The target is a bacterial Peptidase M15A C-terminal domain-containing protein.

Target sequence: MILKEGVRTLGVSRELIIAFIIVNEVFRYFDYQFVVTSITDSKHSYKSLHYSGNAFDLRTRHIKDSKIIETIVNVIKERLGKDYDVVLEPDHIHIEYQPVF

Starting nanobody, numbered sequentially along the chain: DVQLVESGGGLVQAGGSLGLSCAASGTTSRFLGMGWYRQAPGKQREMVATSFAFGVTKYADSAKGRFTISRDNAKNTVYLQMNSLKPEDTAVYYCNYERINGDLGSEDYWGQGTQVTVSS

In silico complex, binder last:
């Protein structure tokens, strides 16, 4: 796992640490770099949990093939389960802890 | 360089069951997914079920609850158990194998197809 320069980890939740571990395993299997580009300060959505340390973005621009990206997304969604939102955006994947209580 | 050998298929009455299998040879370790597509006359080929890496499975809505995909990684073989078959399941069923080929991206391999016919 690589943190993009300027990414802060202060206030990262336990649930996000679990997500990092699972996502890192998936990226290692497919032999792509897992690069975290945002954790707590994202302008993608003002309602995003990035501010609370419950969401992060990861880079996809180094993966040119959309079938590989789709497979990664499907695997991550299944392994994280229903308490996480996994959203494919044009140049990153957004992952957010969104439990239903 | 990947070869797929499909088996199963045939004629079955509505409500019956069939099992399909597909063995892959010449495979590599950079596996993406393996599964089944089908094509009925005059229709586009559609995904039925896919087994991805990490044991993740995906089903078409028409297959959910009736079809079960499984994979034997030691044999590089995927199976499709089809239960409660309907006449609309009649199609040629194709095995698909997907892998990552280094920096070239994803590659698809296809079987020759096997006919499944469900009579009413």
């Amino acid at each position: 796992m690589i943190l993009k320069e300027g990414v802060r980890t202060l206030g990262v939740s336990r649930e996000l640490i679990i997500a990092f571990i699972i996502v890192n395993e998936v990226f290692r299997y497919f032999d792509y770099q897992f690069v975290v580009t945002s954790i707590t300060d994202s302008k993608h959505s003002y309602k995003s949990l990035h501010y609370s340390g419950n969401a992060f973005d990861l880079r996809t621009r180094h993966i040119k093939d959309s079938k590989i990206i789709e497979t990664i997304v499907n695997v991550i969604k299944e392994r994280l389960g229903k308490d996480y939102d996994v959203v494919l955006e044009p140049d990153h994947i957004h992952i957010e802890y969104q439990p239903v209580f | 360089d990947v070869q797929l050998v499909e088996s199963g298929g045939g004629l079955v009455q509505a409500g019956g069951s069939l099992g399909l299998s597909c063995a892959a040879s010449g495979t590599t370790s950079r596996f993406l997914g393996m599964g089944w597509y089908r094509q009925a006359p005059g229709k586009q080929r559609e995904m039925v079920a896919t087994s991805f890496a990490f044991g993740v499975t995906k089903y078409a809505d028409s297959a959910k609850g009736r079809f079960t995909i499984s994979r034997d990684n030691a044999k590089n073989t995927v199976y499709l158990q089809m239960n409660s078959l309907k006449p609309e399941d009649t199609a040629v069923y194709y095995c698909n194998y997907e892998r990552i080929n280094g920096d070239l991206g994803s590659e698809d391999y296809w079987g020759q197809g096997t006919q499944v016919t469900v009579s009413s």

All structures and binding effects here are computed predictions, not measurements.

## Round 1: F54Y

We begin with F54Y, and predicted affinity decreases. The binder's Phe54, in CDR2, nestles among the target's helical residues Glu25, Val26, Tyr29, Val75 and Arg79. Tyrosine adds only a hydroxyl, yet the variant cannot be placed reliably on the target. Perhaps this partly hydrophobic site has no room or partner for that polar group. The starting design remains our baseline.

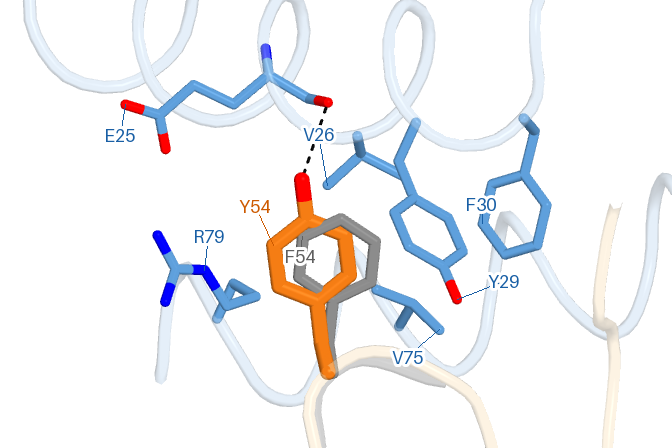
F54Y near target Val26, Tyr29, Val75 and Arg79, with the old side chain gray, the new one orange and target residues blue. These views use one predicted model apiece and draw its polar contacts as dashes; the text goes by what most predictions agree on, which may be fewer bonds.

## Round 2: S29I+S106V

S29I+S106V is predicted to impair binding, so we drop it. The binder's Ser29, in CDR1, only grazes target Tyr29, while Ser106, in CDR3, hydrogen-bonds to target Asp65. Valine lacks serine's hydroxyl, but with paired changes and an uncertain binding position, we cannot tell which is responsible.

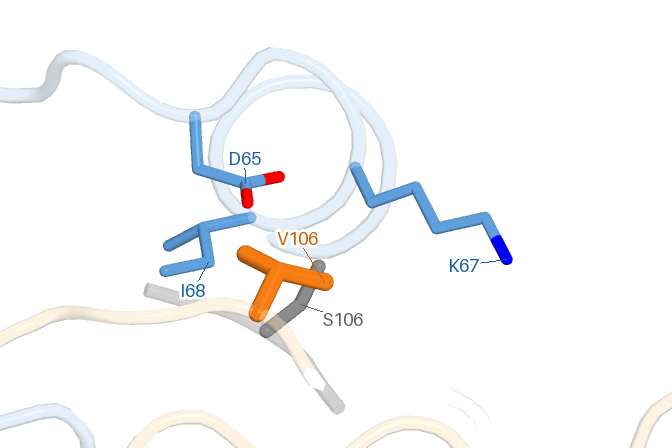
S106V overlaid on the earlier pose, beside target Asp65, Lys67 and Ile68.

## Round 3: L32P+I100L

With L32P+I100L, predicted affinity decreases sharply. In the baseline, Leu32 of CDR1 rests against target Phe30 and Thr71, and Ile100 of CDR3 against target Phe30 and Ile68. Proline may distort the backbone, and leucine's different branching may fit less well. The variant gives no dependable structure to test either idea, and we keep neither change.

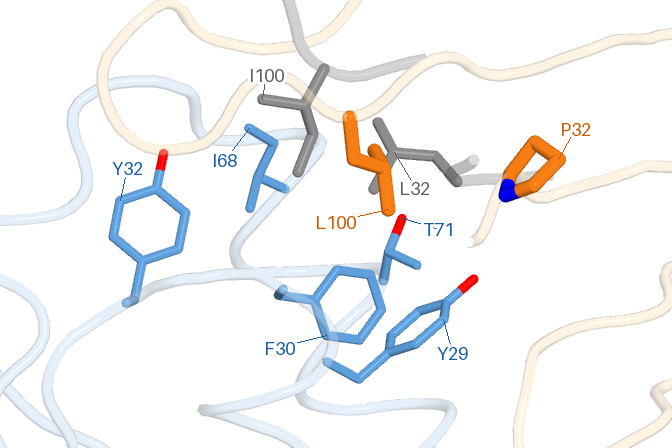
L32P+I100L with target Phe30, Ile68 and Thr71.

## Round 4: F52L

F52L is predicted to improve binding and becomes the baseline. In CDR2, Phe52 lay against target Thr71, whereas the smaller leucine just brushes target Asn74 and Val75. Elsewhere, binder Phe31 gains a backbone hydrogen bond to target Tyr29, and binder Lys58 meets target Asn74, while binder Asp108 loses its salt bridge to target Lys67. Since leucine itself touches so little, removing the ring may help by letting its neighbours settle.

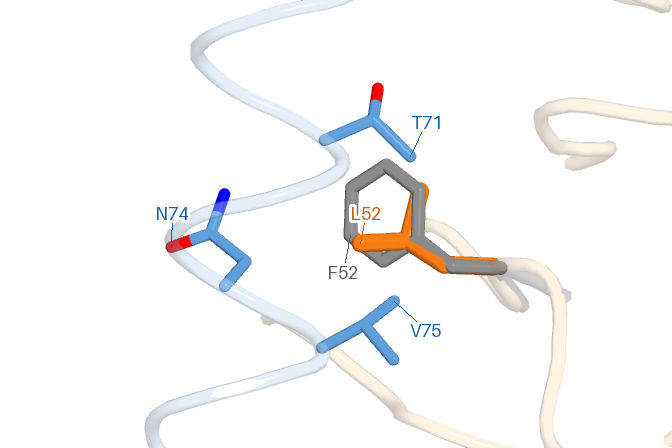
F52L beside target Thr71, Asn74 and Val75.

## Round 5: V56M+S106H

V56M+S106H brings a large decrease in predicted affinity and is set aside. The binder's Val56, in CDR2, sits against target Val75 and Glu78. Its Ser106 bonds to target Asp65 and also touches target Lys67. Both replacements are bulkier, so crowding is plausible, though the modelled complex is too uncertain to show it.

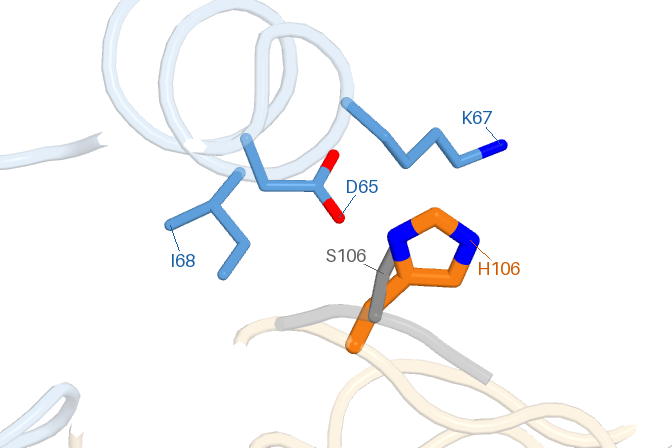
S106H beside target Asp65, Lys67 and Ile68.

## Round 6: F31L+F54G

Next comes F31L+F54G, which is predicted to impair binding severely. The binder's Phe31 makes a backbone hydrogen bond to target Tyr29, something leucine could in principle preserve. Glycine, however, removes the whole ring that binder Phe54 sets among the target's helices. That makes it the likelier culprit, although the changes are not separated and no convincing pose emerges. The baseline stands.

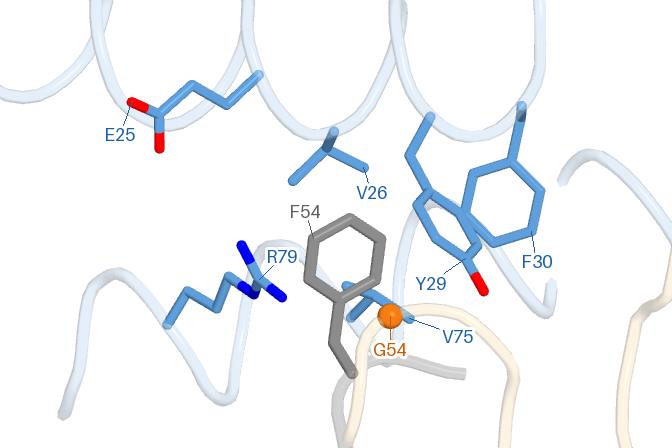
F54G among target Glu25, Val26, Tyr29, Val75 and Arg79.

## Round 7: R30F+F54H

Predicted affinity falls steeply with R30F+F54H, and we discard both. The binder's Arg30, in CDR1, forms a salt bridge with target Asp31, which phenylalanine cannot do. Histidine keeps a ring at binder position 54, but a smaller, more polar one. Either change could matter, and the variant's placement is unreliable.

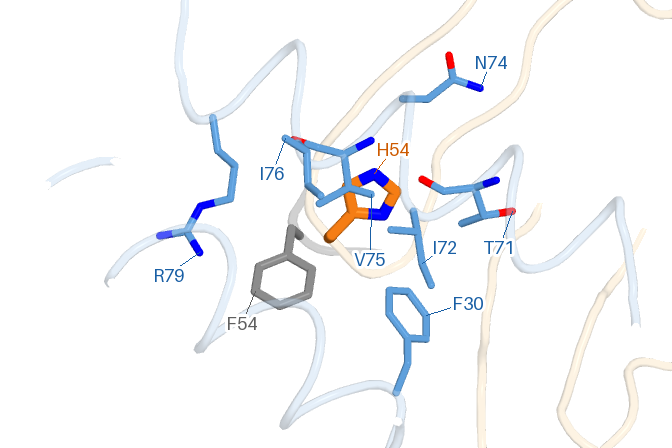
F54H overlaid on the earlier pose, with target Phe30, Thr71, Val75 and Arg79.

## Round 8: L52M+V56K+S106G

L52M+V56K+S106G is predicted to impair binding greatly, leaving the baseline as it is. Methionine replaces a leucine in light contact with target Asn74 and Val75. Lysine might pair with target Glu78, but it also brings charge to where binder Val56 covers target Val75. Glycine removes the hydroxyl near target Asp65 and may loosen CDR3. Without a trustworthy pose, these remain possibilities.

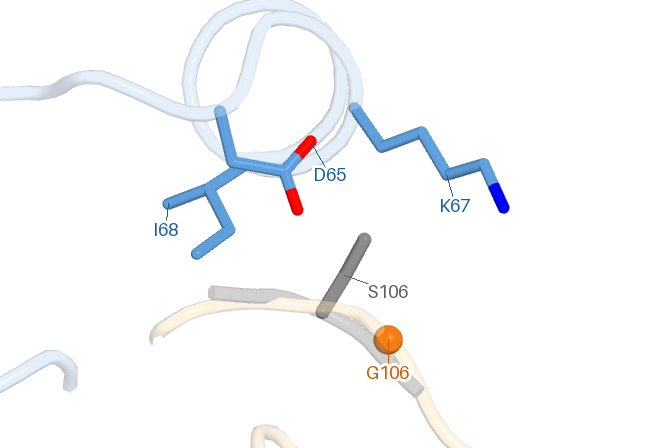
S106G near target Asp65, Lys67 and Ile68.

## Round 9: L32T+S106N

For L32T+S106N, predicted affinity decreases markedly. Binder Thr32 still reaches target Phe30 and Thr71, but binder Asn106 lies against target Ile68, without serine's hydrogen bonds to target Asp65. The binder's Ala53 also loses target Phe30, and its Ile100 loses target Ile68. The pair seems to disturb both polar and hydrophobic contacts, and we leave it behind.

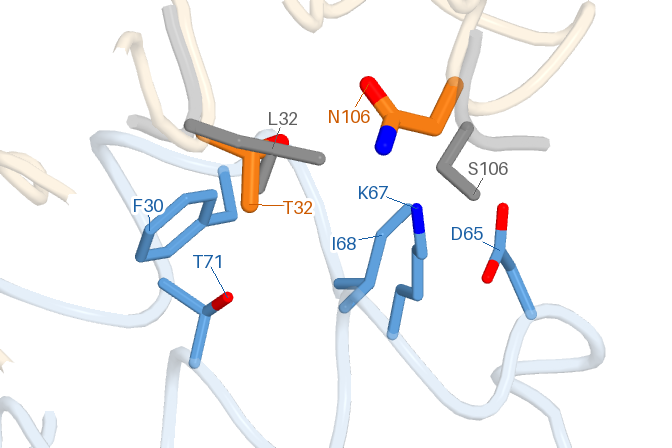
L32T+S106N with target Phe30, Asp65, Ile68 and Thr71.

## Round 10: A53P+E98Q+G102S

Predicted affinity increases with A53P+E98Q+G102S, and all three join the baseline. In CDR2, Pro53 keeps alanine's contacts with target Tyr29 and Phe30. In CDR3, Gln98 still touches target Lys67 but gives up the salt bridge, and position 102 has no lasting contact before or after. Binder Leu52 now packs against target Val75, and binder Leu104 gains packing and a backbone hydrogen bond with target Tyr32. Proline may steady its loop, but we cannot credit any single change.

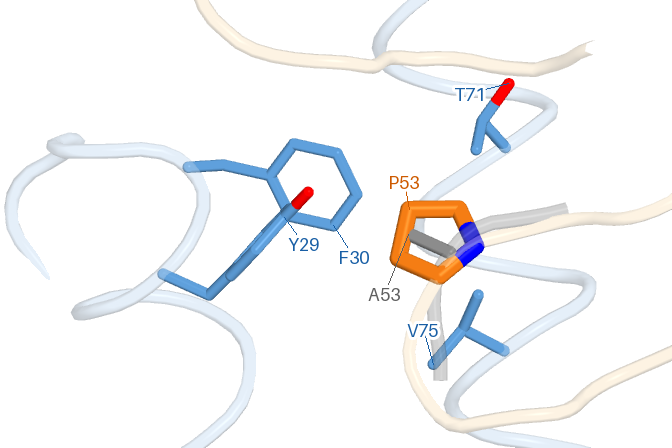
A53P beside target Tyr29, Phe30, Thr71 and Val75.

## Round 11: L32S+P53I

L32S+P53I is predicted to weaken binding substantially and is not kept. Binder Leu32 spans target Phe30, Ile68 and Thr71, of which serine reaches only Phe30. Binder Ile53 retains proline's partners, and the salt bridge from binder Asp108 to target Lys67 returns. Lost hydrophobic coverage at position 32 would fit round 9, although replacing proline may also cost something.

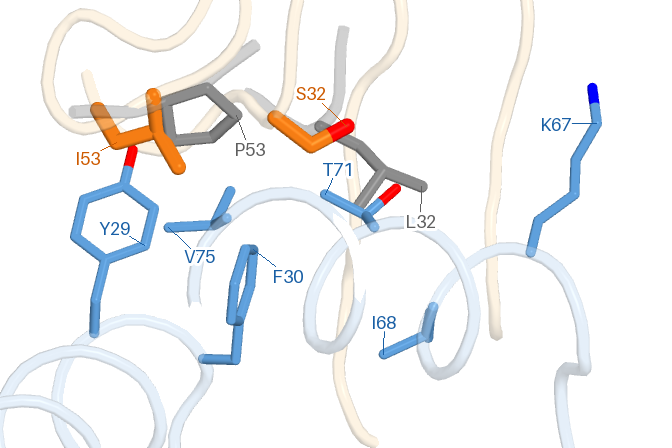
L32S+P53I with target Tyr29, Phe30, Ile68 and Thr71.

## Round 12: P53M

P53M alone decreases predicted affinity. Methionine keeps target Tyr29 and Phe30 and extends to target Thr71 and Val75, while binder Leu104 loses its backbone hydrogen bond to target Tyr32. So touching more of the target does not guarantee a gain. Proline's compact, rigid shape may suit this spot better, and it stays.

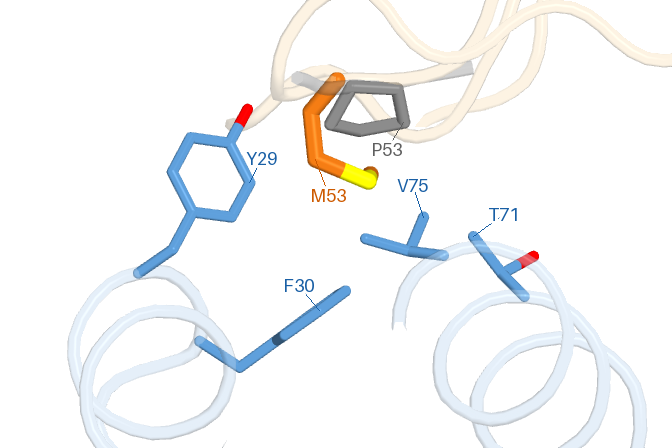
P53M among target Tyr29, Phe30, Thr71 and Val75.

## Round 13: D103G

D103G leaves predicted affinity about the same. Neither aspartate nor glycine at this CDR3 position holds a contact with the target, which probably explains why the charge is dispensable. The baseline keeps Asp103.

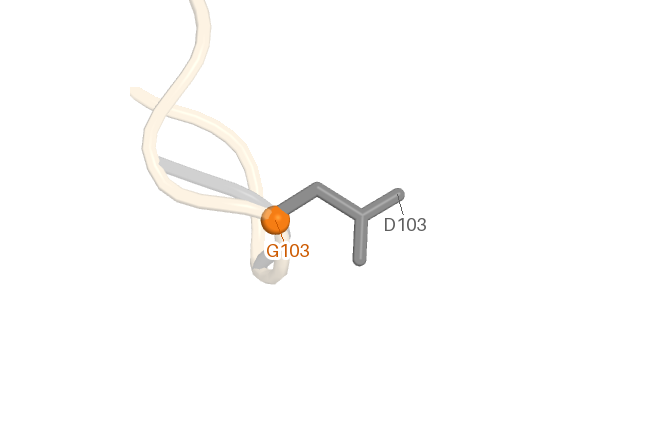
D103G, with no target residue close enough to draw.

## Round 14: L104V

With L104V, predicted affinity is essentially unchanged. Binder Leu104 has packing and a backbone hydrogen bond with target Tyr32, whereas valine merely skims target Asp65. Those leucine contacts apparently contribute little. We stay with the baseline.

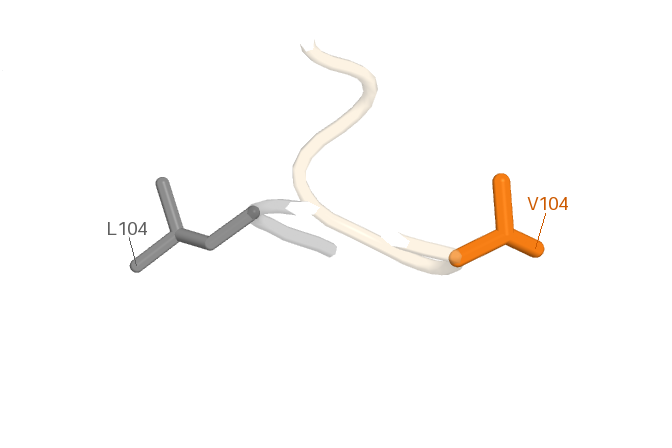
L104V, with the old binder overlaid on the new pose and no target residue near enough to show.

## Round 15: V56M+I100Y

V56M+I100Y is predicted to impair binding strongly, and we pass it over. Binder Met56 keeps valine's partners, target Val75 and Glu78. Binder Tyr100 retains target Ile68 and gains packing and a hydrogen bond with target Tyr32, but leaves target Phe30. Although binder Asp108 regains its salt bridge, CDR2 loosens: its Leu52, Pro53 and Phe54 lose target Val75, Phe30 and Glu25, respectively. One or both larger side chains may push the binder out of its close fit.

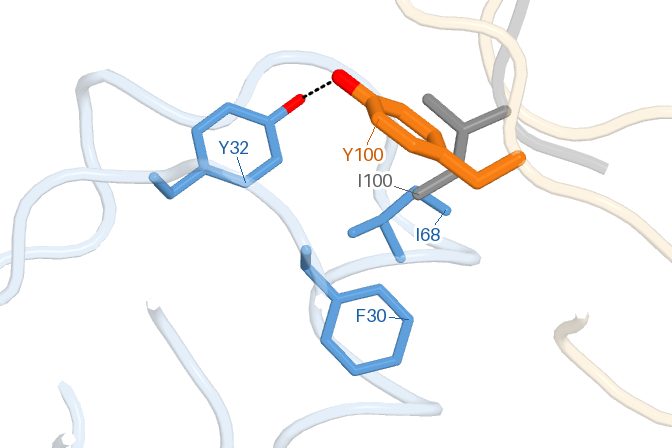
I100Y beside target Phe30, Tyr32 and Ile68.

## Round 16: G105E

Predicted affinity holds steady with G105E. Like glycine, glutamate at this CDR3 position only grazes target Asp65 and Ile68, suggesting there is room for a side chain here. Binder Leu52 picks up a contact with target Thr71, to no evident benefit, and the baseline is unchanged.

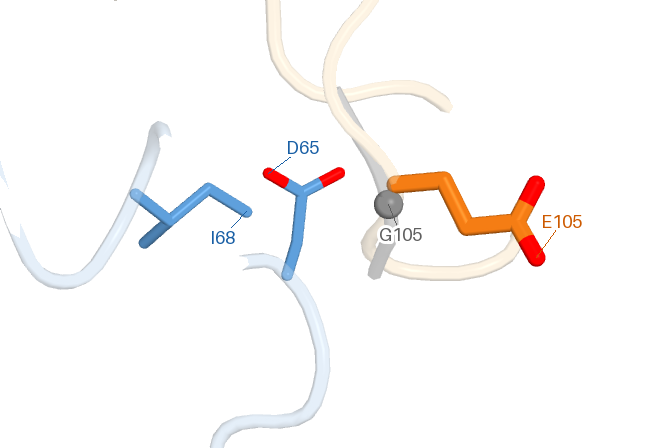
G105E near target Asp65 and Ile68.

## Round 17: S29G+K58L

S29G+K58L increases predicted affinity, and we carry both forward. Binder position 29 has no stable target contact either way. In CDR2, Lys58 only brushed target Glu70 and Asn74, while leucine settles against that asparagine. Binder Leu104 loses its contacts with target Tyr32, again suggesting they are optional. The new packing is a plausible source of the gain, but glycine could also help by reshaping CDR1.

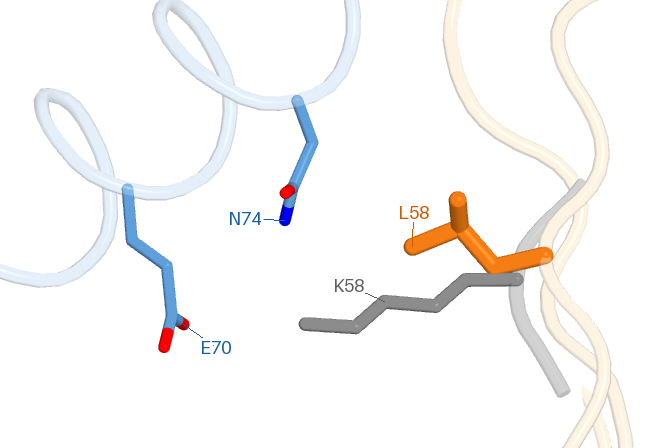
K58L beside target Glu70 and Asn74.

## Round 18: D103R+L104K

D103R+L104K makes no appreciable difference to predicted affinity. Neither CDR3 position engages the target steadily, before or after. This stretch probably faces solvent, which would explain its tolerance of such a swing toward positive charge. We do not adopt the pair.

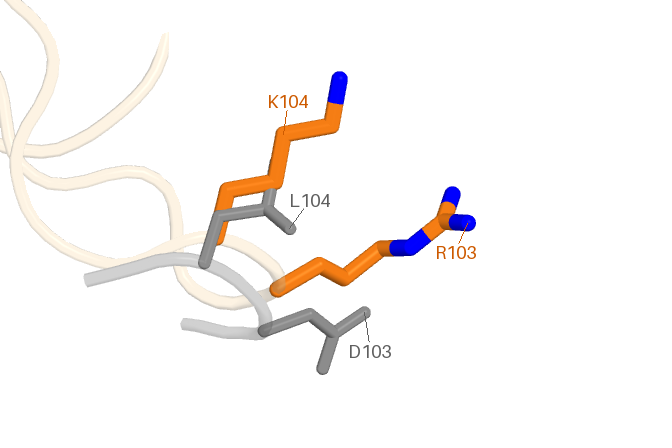
D103R+L104K, with no target residue within drawing range.

## Round 19: S106V

S106V on its own is predicted to leave binding about as it is, so serine stays. Valine gives up the hydrogen bonds to target Asp65 but packs against target Asp65, Lys67 and Ile68, while binder Leu32 loses target Ile68. Packing may compensate for the missing bonds. This points toward S29I as the trouble in round 2, although the baseline has changed since then.

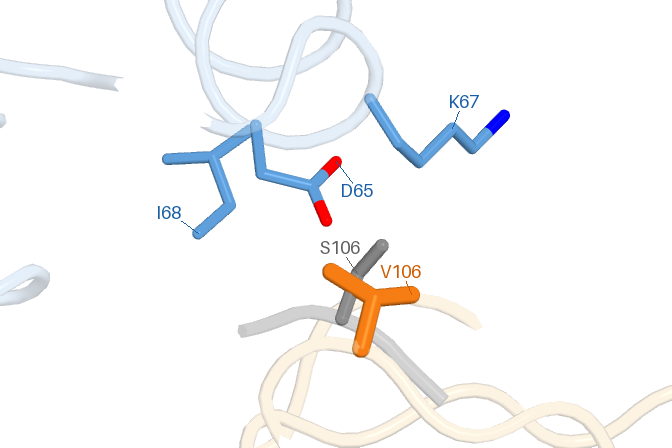
S106V with target Asp65, Lys67 and Ile68.

## What the predictions favor

The best design carries S29G+F52L+A53P+K58L+E98Q+G102S, from rounds 4, 10 and 17. Its predicted affinity is far higher than the starting design's, and its interface is modelled with confidence.

Final sequence: DVQLVESGGGLVQAGGSLGLSCAASGTTGRFLGMGWYRQAPGKQREMVATSLPFGVTLYADSAKGRFTISRDNAKNTVYLQMNSLKPEDTAVYYCNYQRINSDLGSEDYWGQGTQVTVSS

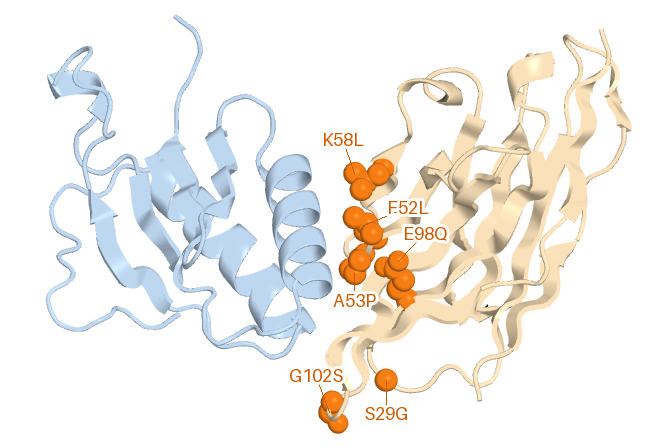
The whole final complex, with the target pale blue, the binder pale orange and side chains that differ from the start as orange spheres.

So what does this target want? The predictions favor a closely fitted, largely hydrophobic surface against its helices. In CDR2, that means phenylalanine at 54, set among target Glu25, Val26, Tyr29, Val75 and Arg79. Around it sit modest nonpolar side chains: Leu52 on target Thr71 and Val75, Pro53 on target Tyr29 and Phe30, Val56 on target Val75 and Glu78, and Leu58 on target Asn74. From the other loops, the binder's aliphatic Leu32 and Ile100 cover target Phe30 and Ile68.

Polar contacts complete the interface. Binder Arg30 and Phe31 hydrogen-bond with target Tyr29, and binder Ser106 with target Asp65, though compact valine does about as well at 106. Salt bridges to target Lys67 appear unnecessary, and binder positions 103 to 105 tolerate every change tried.

The predictions argue against tyrosine at binder position 54, methionine at 53 and phenylalanine at 52. With less certainty, because those changes came in combinations, they also disfavor glycine or histidine at 54, proline or small polar residues at 32, and larger side chains at 56 and 100.